Our starting design is a 65-residue minibinder, and it sits against the strands of its target, an exported protein from Halobacteriovorax. The structures and binding effects we will look at are all computed; none is measured in a laboratory.

Here is the target, possibly one domain of the full protein: MKTLIAFLLMSSSFAGLTGKWSAGGFFDYNNRSGECKEIFMQIKQTDKKLYILDGGYICSDIQASYPPSSFNIVDGALYYFGEKVGEVTENEINLNYENGVYGLSLKKIGTELIYKESWDDGEDYLLIEGKLNLLL

And here is the starting binder: MKLKYDKKTKILTLYDDNGKVVSQSVVKYSGNSPDFDIKPPKSGIYRYKDDDGKEIAVLLMAPKQ

Predicted complex (target, then binder):
Amino acid sequence: MKTLIAFLLMSSSFAGLTGKWSAGGFFDYNNRSGECKEIFMQIKQTDKKLYILDGGYICSDIQASYPPSSFNIVDGALYYFGEKVGEVTENEINLNYENGVYGLSLKKIGTELIYKESWDDGEDYLLIEGKLNLLL
Amino acid sequence: MKLKYDKKTKILTLYDDNGKVVSQSVVKYSGNSPDFDIKPPKSGIYRYKDDDGKEIAVLLMAPKQ
């Protein structure tokens, strides 16, 4: 009886990148670089949907709020308003849109999430990087 | 375009070059991070001054059509 319950609990961890993720990190912004006090993202991933429920960062004079977003998952491809914008697995998300100007790469390794977000339009360059920890 | 923060109302407003409001959001905090939803006509890096007069750069994404 108890062994079967343990297996069911282990299989419920098959939720992909679901979780609240947070840690400090680093930024590059044009001619400057520095540390981020906090980079965080709350993700919910199902077989059919990827939700970014909350997100943001505090990096000295660079801050952001990632508004709630959802993406459809079709055979490992991510769609946003009918447009393919990237790929997802249980361990990795790669988004690229705005004609390659915006990128987001998330890679789960154990209880860490390798976070890389970039913007490069030729006038402004922003890179946010961190190794986020699973909260709770 | 110009992004402006009103410290008293906690409202972040994006104006066009003629001073017309394009998008507006109340700034709330989720923990230590500000939470707001500004919808610019063009995605890019925008700048505003915070409560302490410090210039903040922010990446804003335009909505899909």
């Amino acid at each position: 009886m108890k062994t079967l319950i343990a297996f069911l609990l282990m299989s419920s961890s098959f939720a992909g990148l679901t979780g609240k993720w947070s840690a400090g990190g680093f930024f590059d912004y044009n001619n400057r670089s520095g540390e981020c006090k906090e980079i965080f993202m709350q993700i919910k991933q199902t077989d059919k949907k990827l939700y970014i429920l909350d997100g943001g960062y505090i990096c000295s004079d660079i801050q952001a709020s990632y508004p709630p977003s959802s993406f459809n998952i079709v055979d490992g491809a991510l769609y946003y308003f009918g447009e393919k914008v990237g790929e997802v697995t249980e361990n990795e998300i790669n988004l690229n849109y705005e004609n390659g100007v915006y990128g987001l790469s998330l890679k789960k390794i154990g209880t860490e999430l390798i976070y890389k977000e970039s913007w490069d339009d030729g006038e402004d360059y922003l890179l946010i990087e961190g190794k986020l920890n699973l909260l709770l | 375009m110009k992004l402006k923060y009103d410290k008293k109302t906690k409202i972040l407003t994006l104006y066009d070059d003629n001073g017309k409001v394009v998008s507006q959001s109340v700034v709330k905090y989720s923990g230590n991070s500000p939470d707001f939803d500004i919808k610019p006509p063009k995605s890019g890096i925008y700048r505003y001054k915070d409560d302490d007069g410090k210039e903040i750069a922010v990446l804003l994404m335009a909505p899909k059509q």

The binder's seventh strand pairs with the target, backbone to backbone, through A57 and target D61 and Q63. Binder I45, L59 and M61 rest on a largely aromatic patch that includes target Y29, Y102 and W119, while the fifth strand runs past target S65. Each design makes one replacement in the current lead, which for now is this starting binder.

We begin in the seventh strand. The short version for I56->L: likely no change in predicted binding. Isoleucine lies against target D61 and Q63, and leucine keeps only D61, so the contact with Q63 seems dispensable.

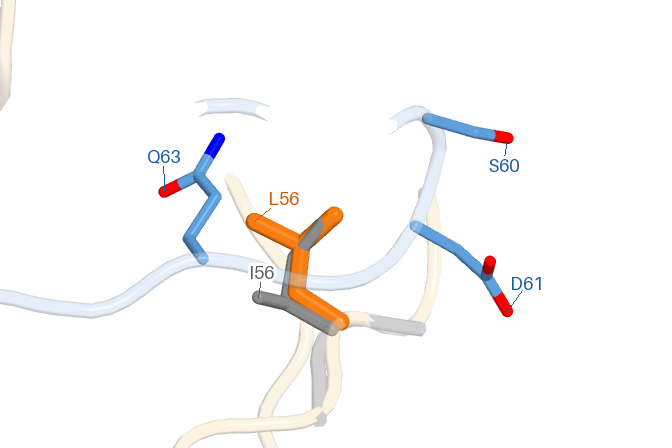
I56->L beside target S60, D61 and Q63, with the old side chain gray, the new one orange and target residues blue. In every panel, a dashed line is a polar contact in that particular model; the text follows the consensus of the predictions, so the two can differ.

Scoring S33->A, in the fifth strand, suggests unchanged binding in the model. Serine only grazes target E38, F40, G56, Y57 and I58. Alanine settles on G56, and binder N32 gains a hydrogen bond to E38, apparently too little to matter.

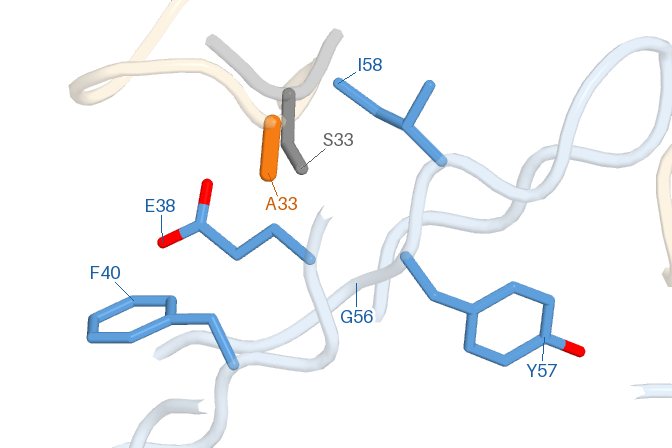
S33->A among target E38, F40, G56, Y57 and I58.

Applied to the current lead, Y48->I in the sixth strand is predicted to disfavor binding. Tyrosine only brushes target Q63, yet with isoleucine the binder cannot be placed reliably. So faint a contact does not explain the loss.

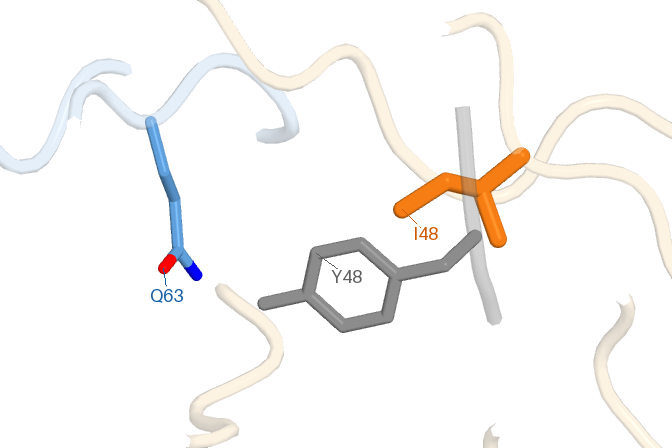
Y48->I with target Q63.

Next we score N32->L, in a loop. The predicted verdict: neutral. Both side chains hardly reach target E38 and I58, so leucine probably finds little to bury itself against.

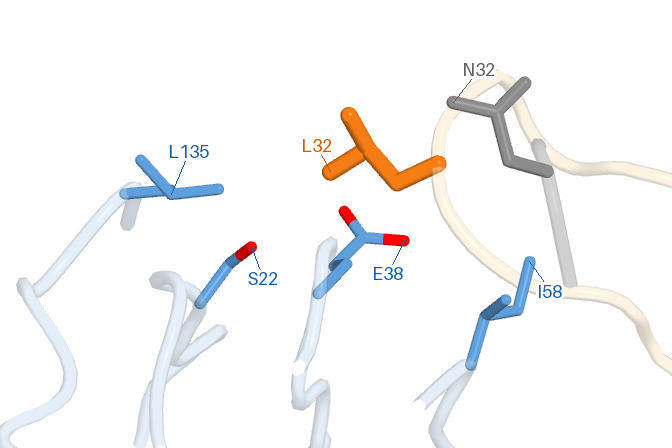
N32->L with target S22, E38, I58 and L135.

Back in the seventh strand, the short version for I56->Q: no change expected. Glutamine keeps isoleucine's contacts with target D61 and Q63 and adds a hydrogen bond to Q63. Elsewhere, binder P34 meets Q63, and binder D35 is no longer close to the like charge of target D54. Position 56 seems to accept polar and nonpolar side chains alike.

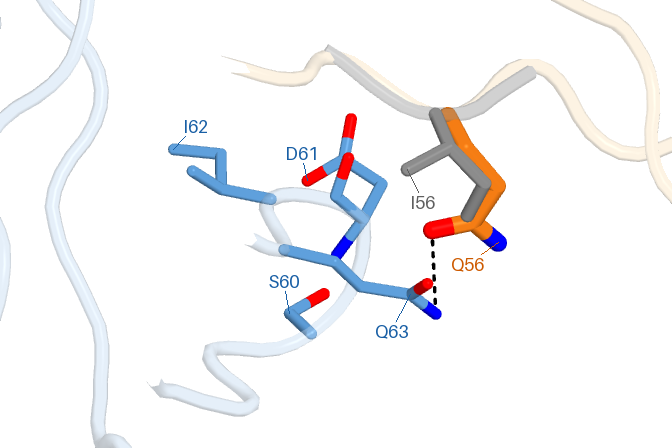
I56->Q beside target S60, D61, I62 and Q63.

Scoring K64->V, near the binder's C terminus, suggests that predicted binding stays level. Lysine lies on target Y80 and F81 and forms a salt bridge with E83; valine keeps just the aromatic contacts. Binder P34 picks up target Y57, while binder M61 leaves target Y97. The salt bridge appears to be worth little.

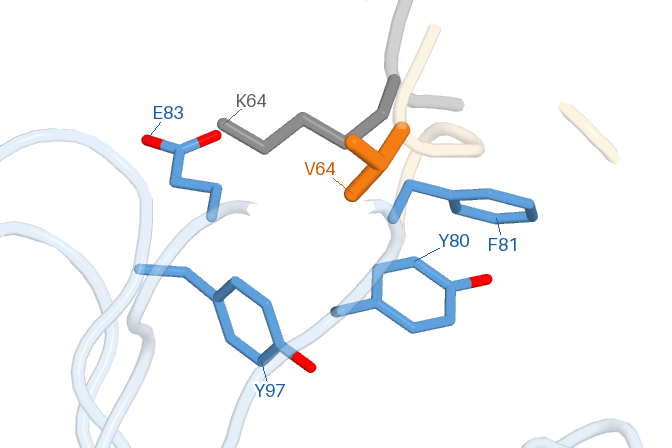
K64->V with target Y80, F81, E83 and Y97.

Applied to the current lead, A62->E in the same loop is computed to be binding-neutral. Alanine has no lasting contact, whereas glutamate comes near the negative charge of target E98. Binder S43 stops resting on E98, and binder P34 reaches target Q63. Perhaps water softens the repulsion.

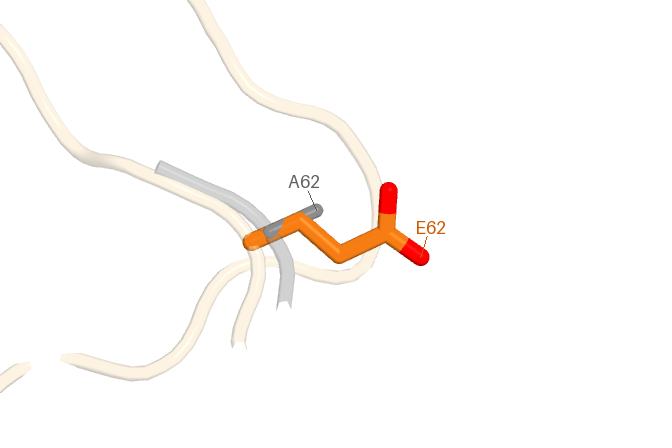
A62->E, with no target residue near enough to be drawn.

Now we score I45->H, in the sixth strand. The predicted verdict: a loss. Isoleucine nestles against target Y29, W119 and D124, and with histidine no trustworthy arrangement of the complex emerges. A polar ring may fit this patch poorly, though we have no new contacts to confirm that.

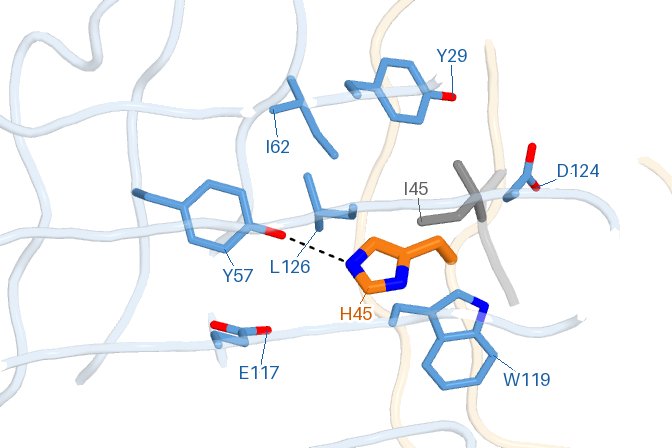
I45->H with target residues including Y29, W119, D124 and L126.

Along the same strand, the short version for Y48->S: likely no change in computed binding. Serine gives up tyrosine's light touch on target Q63. The ring therefore seems unnecessary, and the earlier loss here probably reflects something particular to isoleucine.

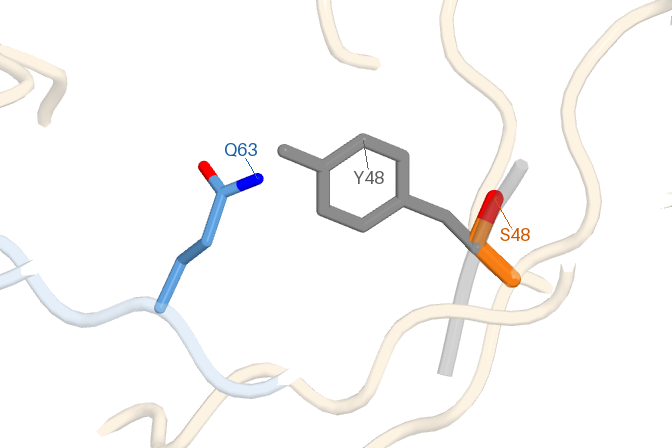
Y48->S with target Q63.

Scoring D35->K, in the fifth strand, predicts better binding to the target. Aspartate puts a negative charge beside target D54. Lysine forms a salt bridge with D54 and lays its long chain against target F40. Turning repulsion into attraction plausibly explains the gain, helped by the packing. This design becomes the current lead.

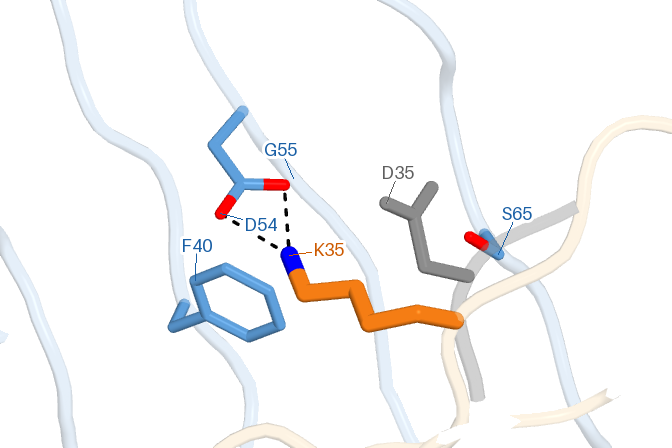
D35->K with target F40, D54, G55 and S65.

Applied to the current lead, S33->V is predicted to favor binding strongly. In this background, serine hydrogen-bonds to target E38 and touches F40. Valine covers E38, F40, G56 and Y57. Around it, binder S30 reaches F40, binder N32 hydrogen-bonds to E38, and binder K35 to the backbone of target G55, although binder F36 leaves target A64.

Valine's branched, nonpolar side chain likely fills space that serine and alanine cannot. Remember, though, that alanine is tested only alongside D35, so the comparison is imperfect. We carry V33 forward with K35 as the current lead.

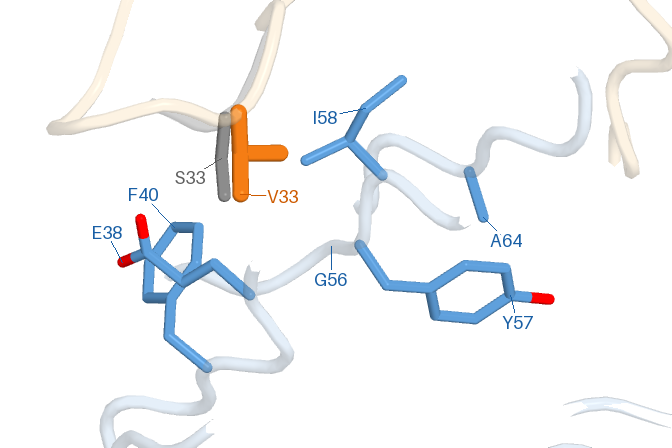
S33->V among target E38, F40, G56, Y57, I58 and A64.

We score M61->P, in the loop after the seventh strand. The computed verdict: a loss. Methionine spreads across target Y97, Y102 and W119, while proline merely skims Y66 and P67. Binder D37 also loses target P67. Proline is presumably too short and rigid to reach those aromatic rings.

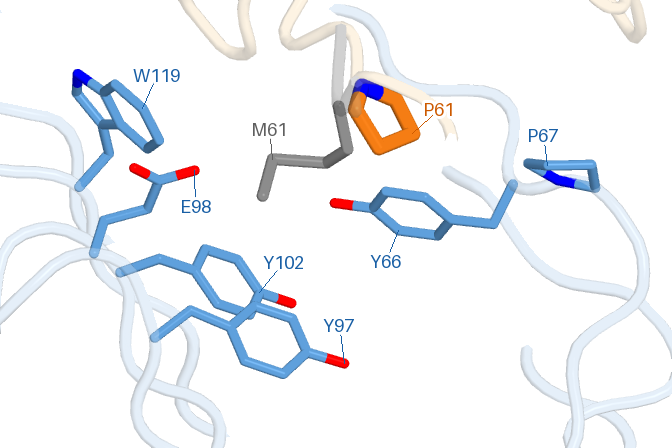
M61->P with target Y66, P67, Y97, E98, Y102 and W119.

Returning to the fifth strand, the short version for K35->Y: much worse predicted binding. Lysine here touches target F40, pairs with D54, and hydrogen-bonds to S65 and the backbones of G55 and Y66. Tyrosine hydrogen-bonds to D54 and leans on D54 and S65. Binder V33 gains target I58, but binder S30 loses F40, and binder N32 loses target K37 and a backbone hydrogen bond with E38. A bulky, neutral ring apparently cannot sustain the network around lysine's charged tip.

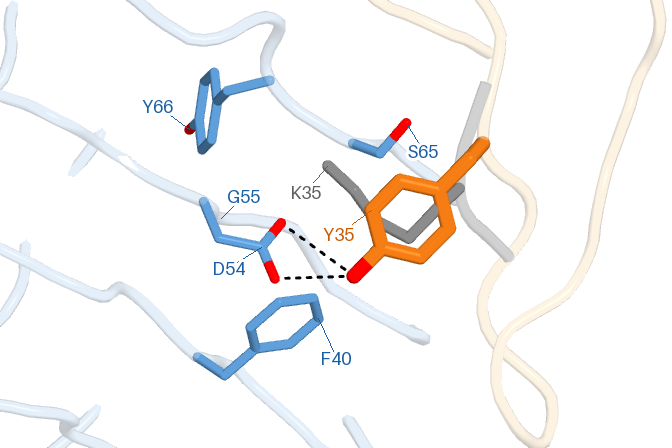
K35->Y with target F40, D54, G55, S65 and Y66.

Scoring K64->I, in the terminal loop, suggests unchanged binding in the model. Isoleucine gives up lysine's salt bridge and its contact with target F81, resting on Y80, E83 and Y97, while binder Q65 takes over F81. As with valine, nonpolar contact seems sufficient.

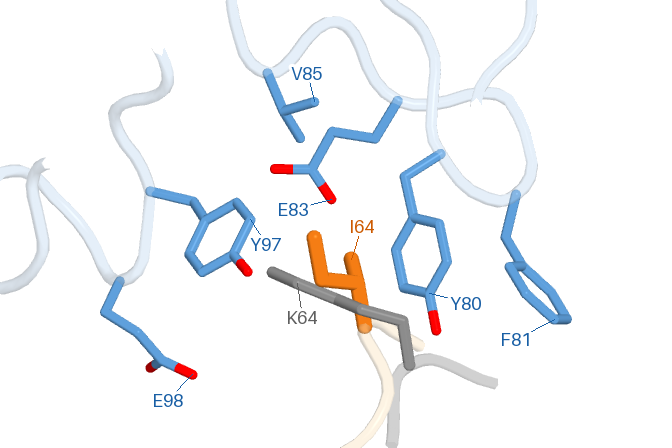
K64->I with target residues including Y80, F81, E83 and Y97.

Applied to the current lead, I45->R in the sixth strand is expected to disfavor binding. Isoleucine touches target Y29, W119, D124 and L126. Arginine hydrogen-bonds to Y29 and forms a salt bridge with D124, but abandons W119 and L126. Binder R47 loses its own bridge to D124, so that interaction just changes hands. Binder A57 and D37 also lose contacts, while binder M61 gains target Y66. Taken with histidine, this points to a position that prefers a nonpolar side chain.

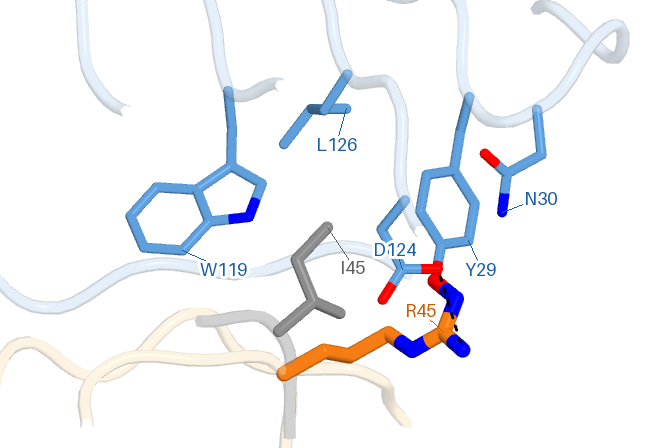
I45->R with target Y29, N30, W119, D124 and L126.

We score A57->D, in the seventh strand. The predicted verdict: neutral. Aspartate keeps alanine's contact with target Y29 and its backbone pairing with D61 and Q63, adding a hydrogen bond to Y29 and a contact with I62. Binder M61 gains target Y66, but binder P34, D37 and I45 lose target Q63, P67 and L126, respectively. These changes may simply cancel.

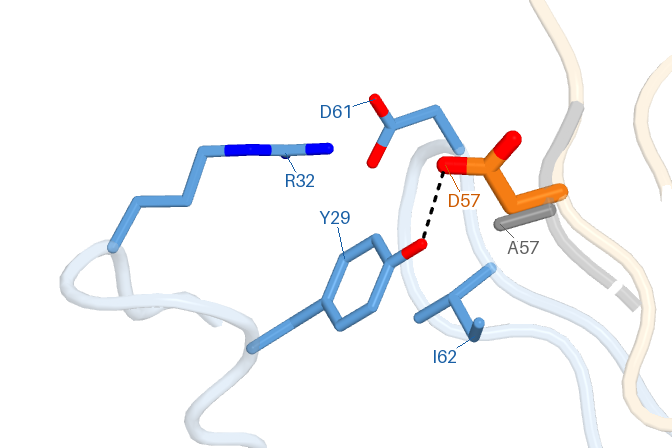
A57->D with target Y29, R32, D61 and I62.

The best design in the series, then, carries D35->K and S33->V. It is predicted to bind far better than the start, and its interface is modelled with confidence.

Its sequence is: MKLKYDKKTKILTLYDDNGKVVSQSVVKYSGNVPKFDIKPPKSGIYRYKDDDGKEIAVLLMAPKQ

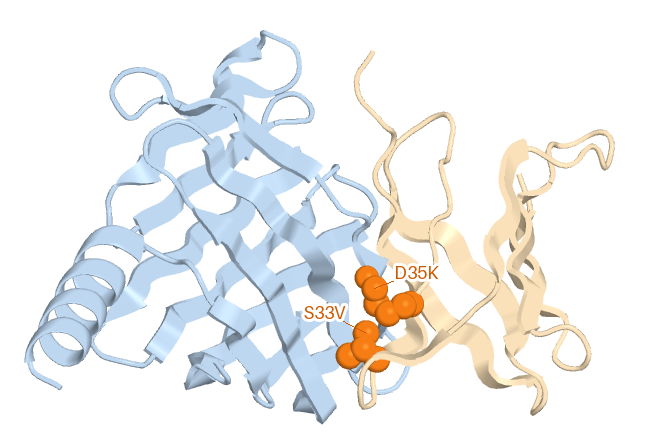
The whole final complex, with the target pale blue, the binder pale orange, and the side chains from S33->V and D35->K as orange spheres.

So what does this target want from a binder? The predictions favor a long, positive side chain at binder position 35, facing target D54, and a compact, branched, nonpolar one at 33, over target F40 and G56. They favor keeping isoleucine at 45 and flexible methionine at 61, against the aromatic patch around target W119. In the best design, binder A57 and L59 also pair with the target's backbone, although no replacement isolates the value of that pairing.

Binder positions 32, 56, 57, 62 and 64 tolerate the replacements tried, and an extra hydrogen bond at 56 or 57 brings no predicted benefit. The predictions advise against histidine or arginine at 45, isoleucine at 48, proline at 61 and, above all, trading the lysine at 35 for tyrosine.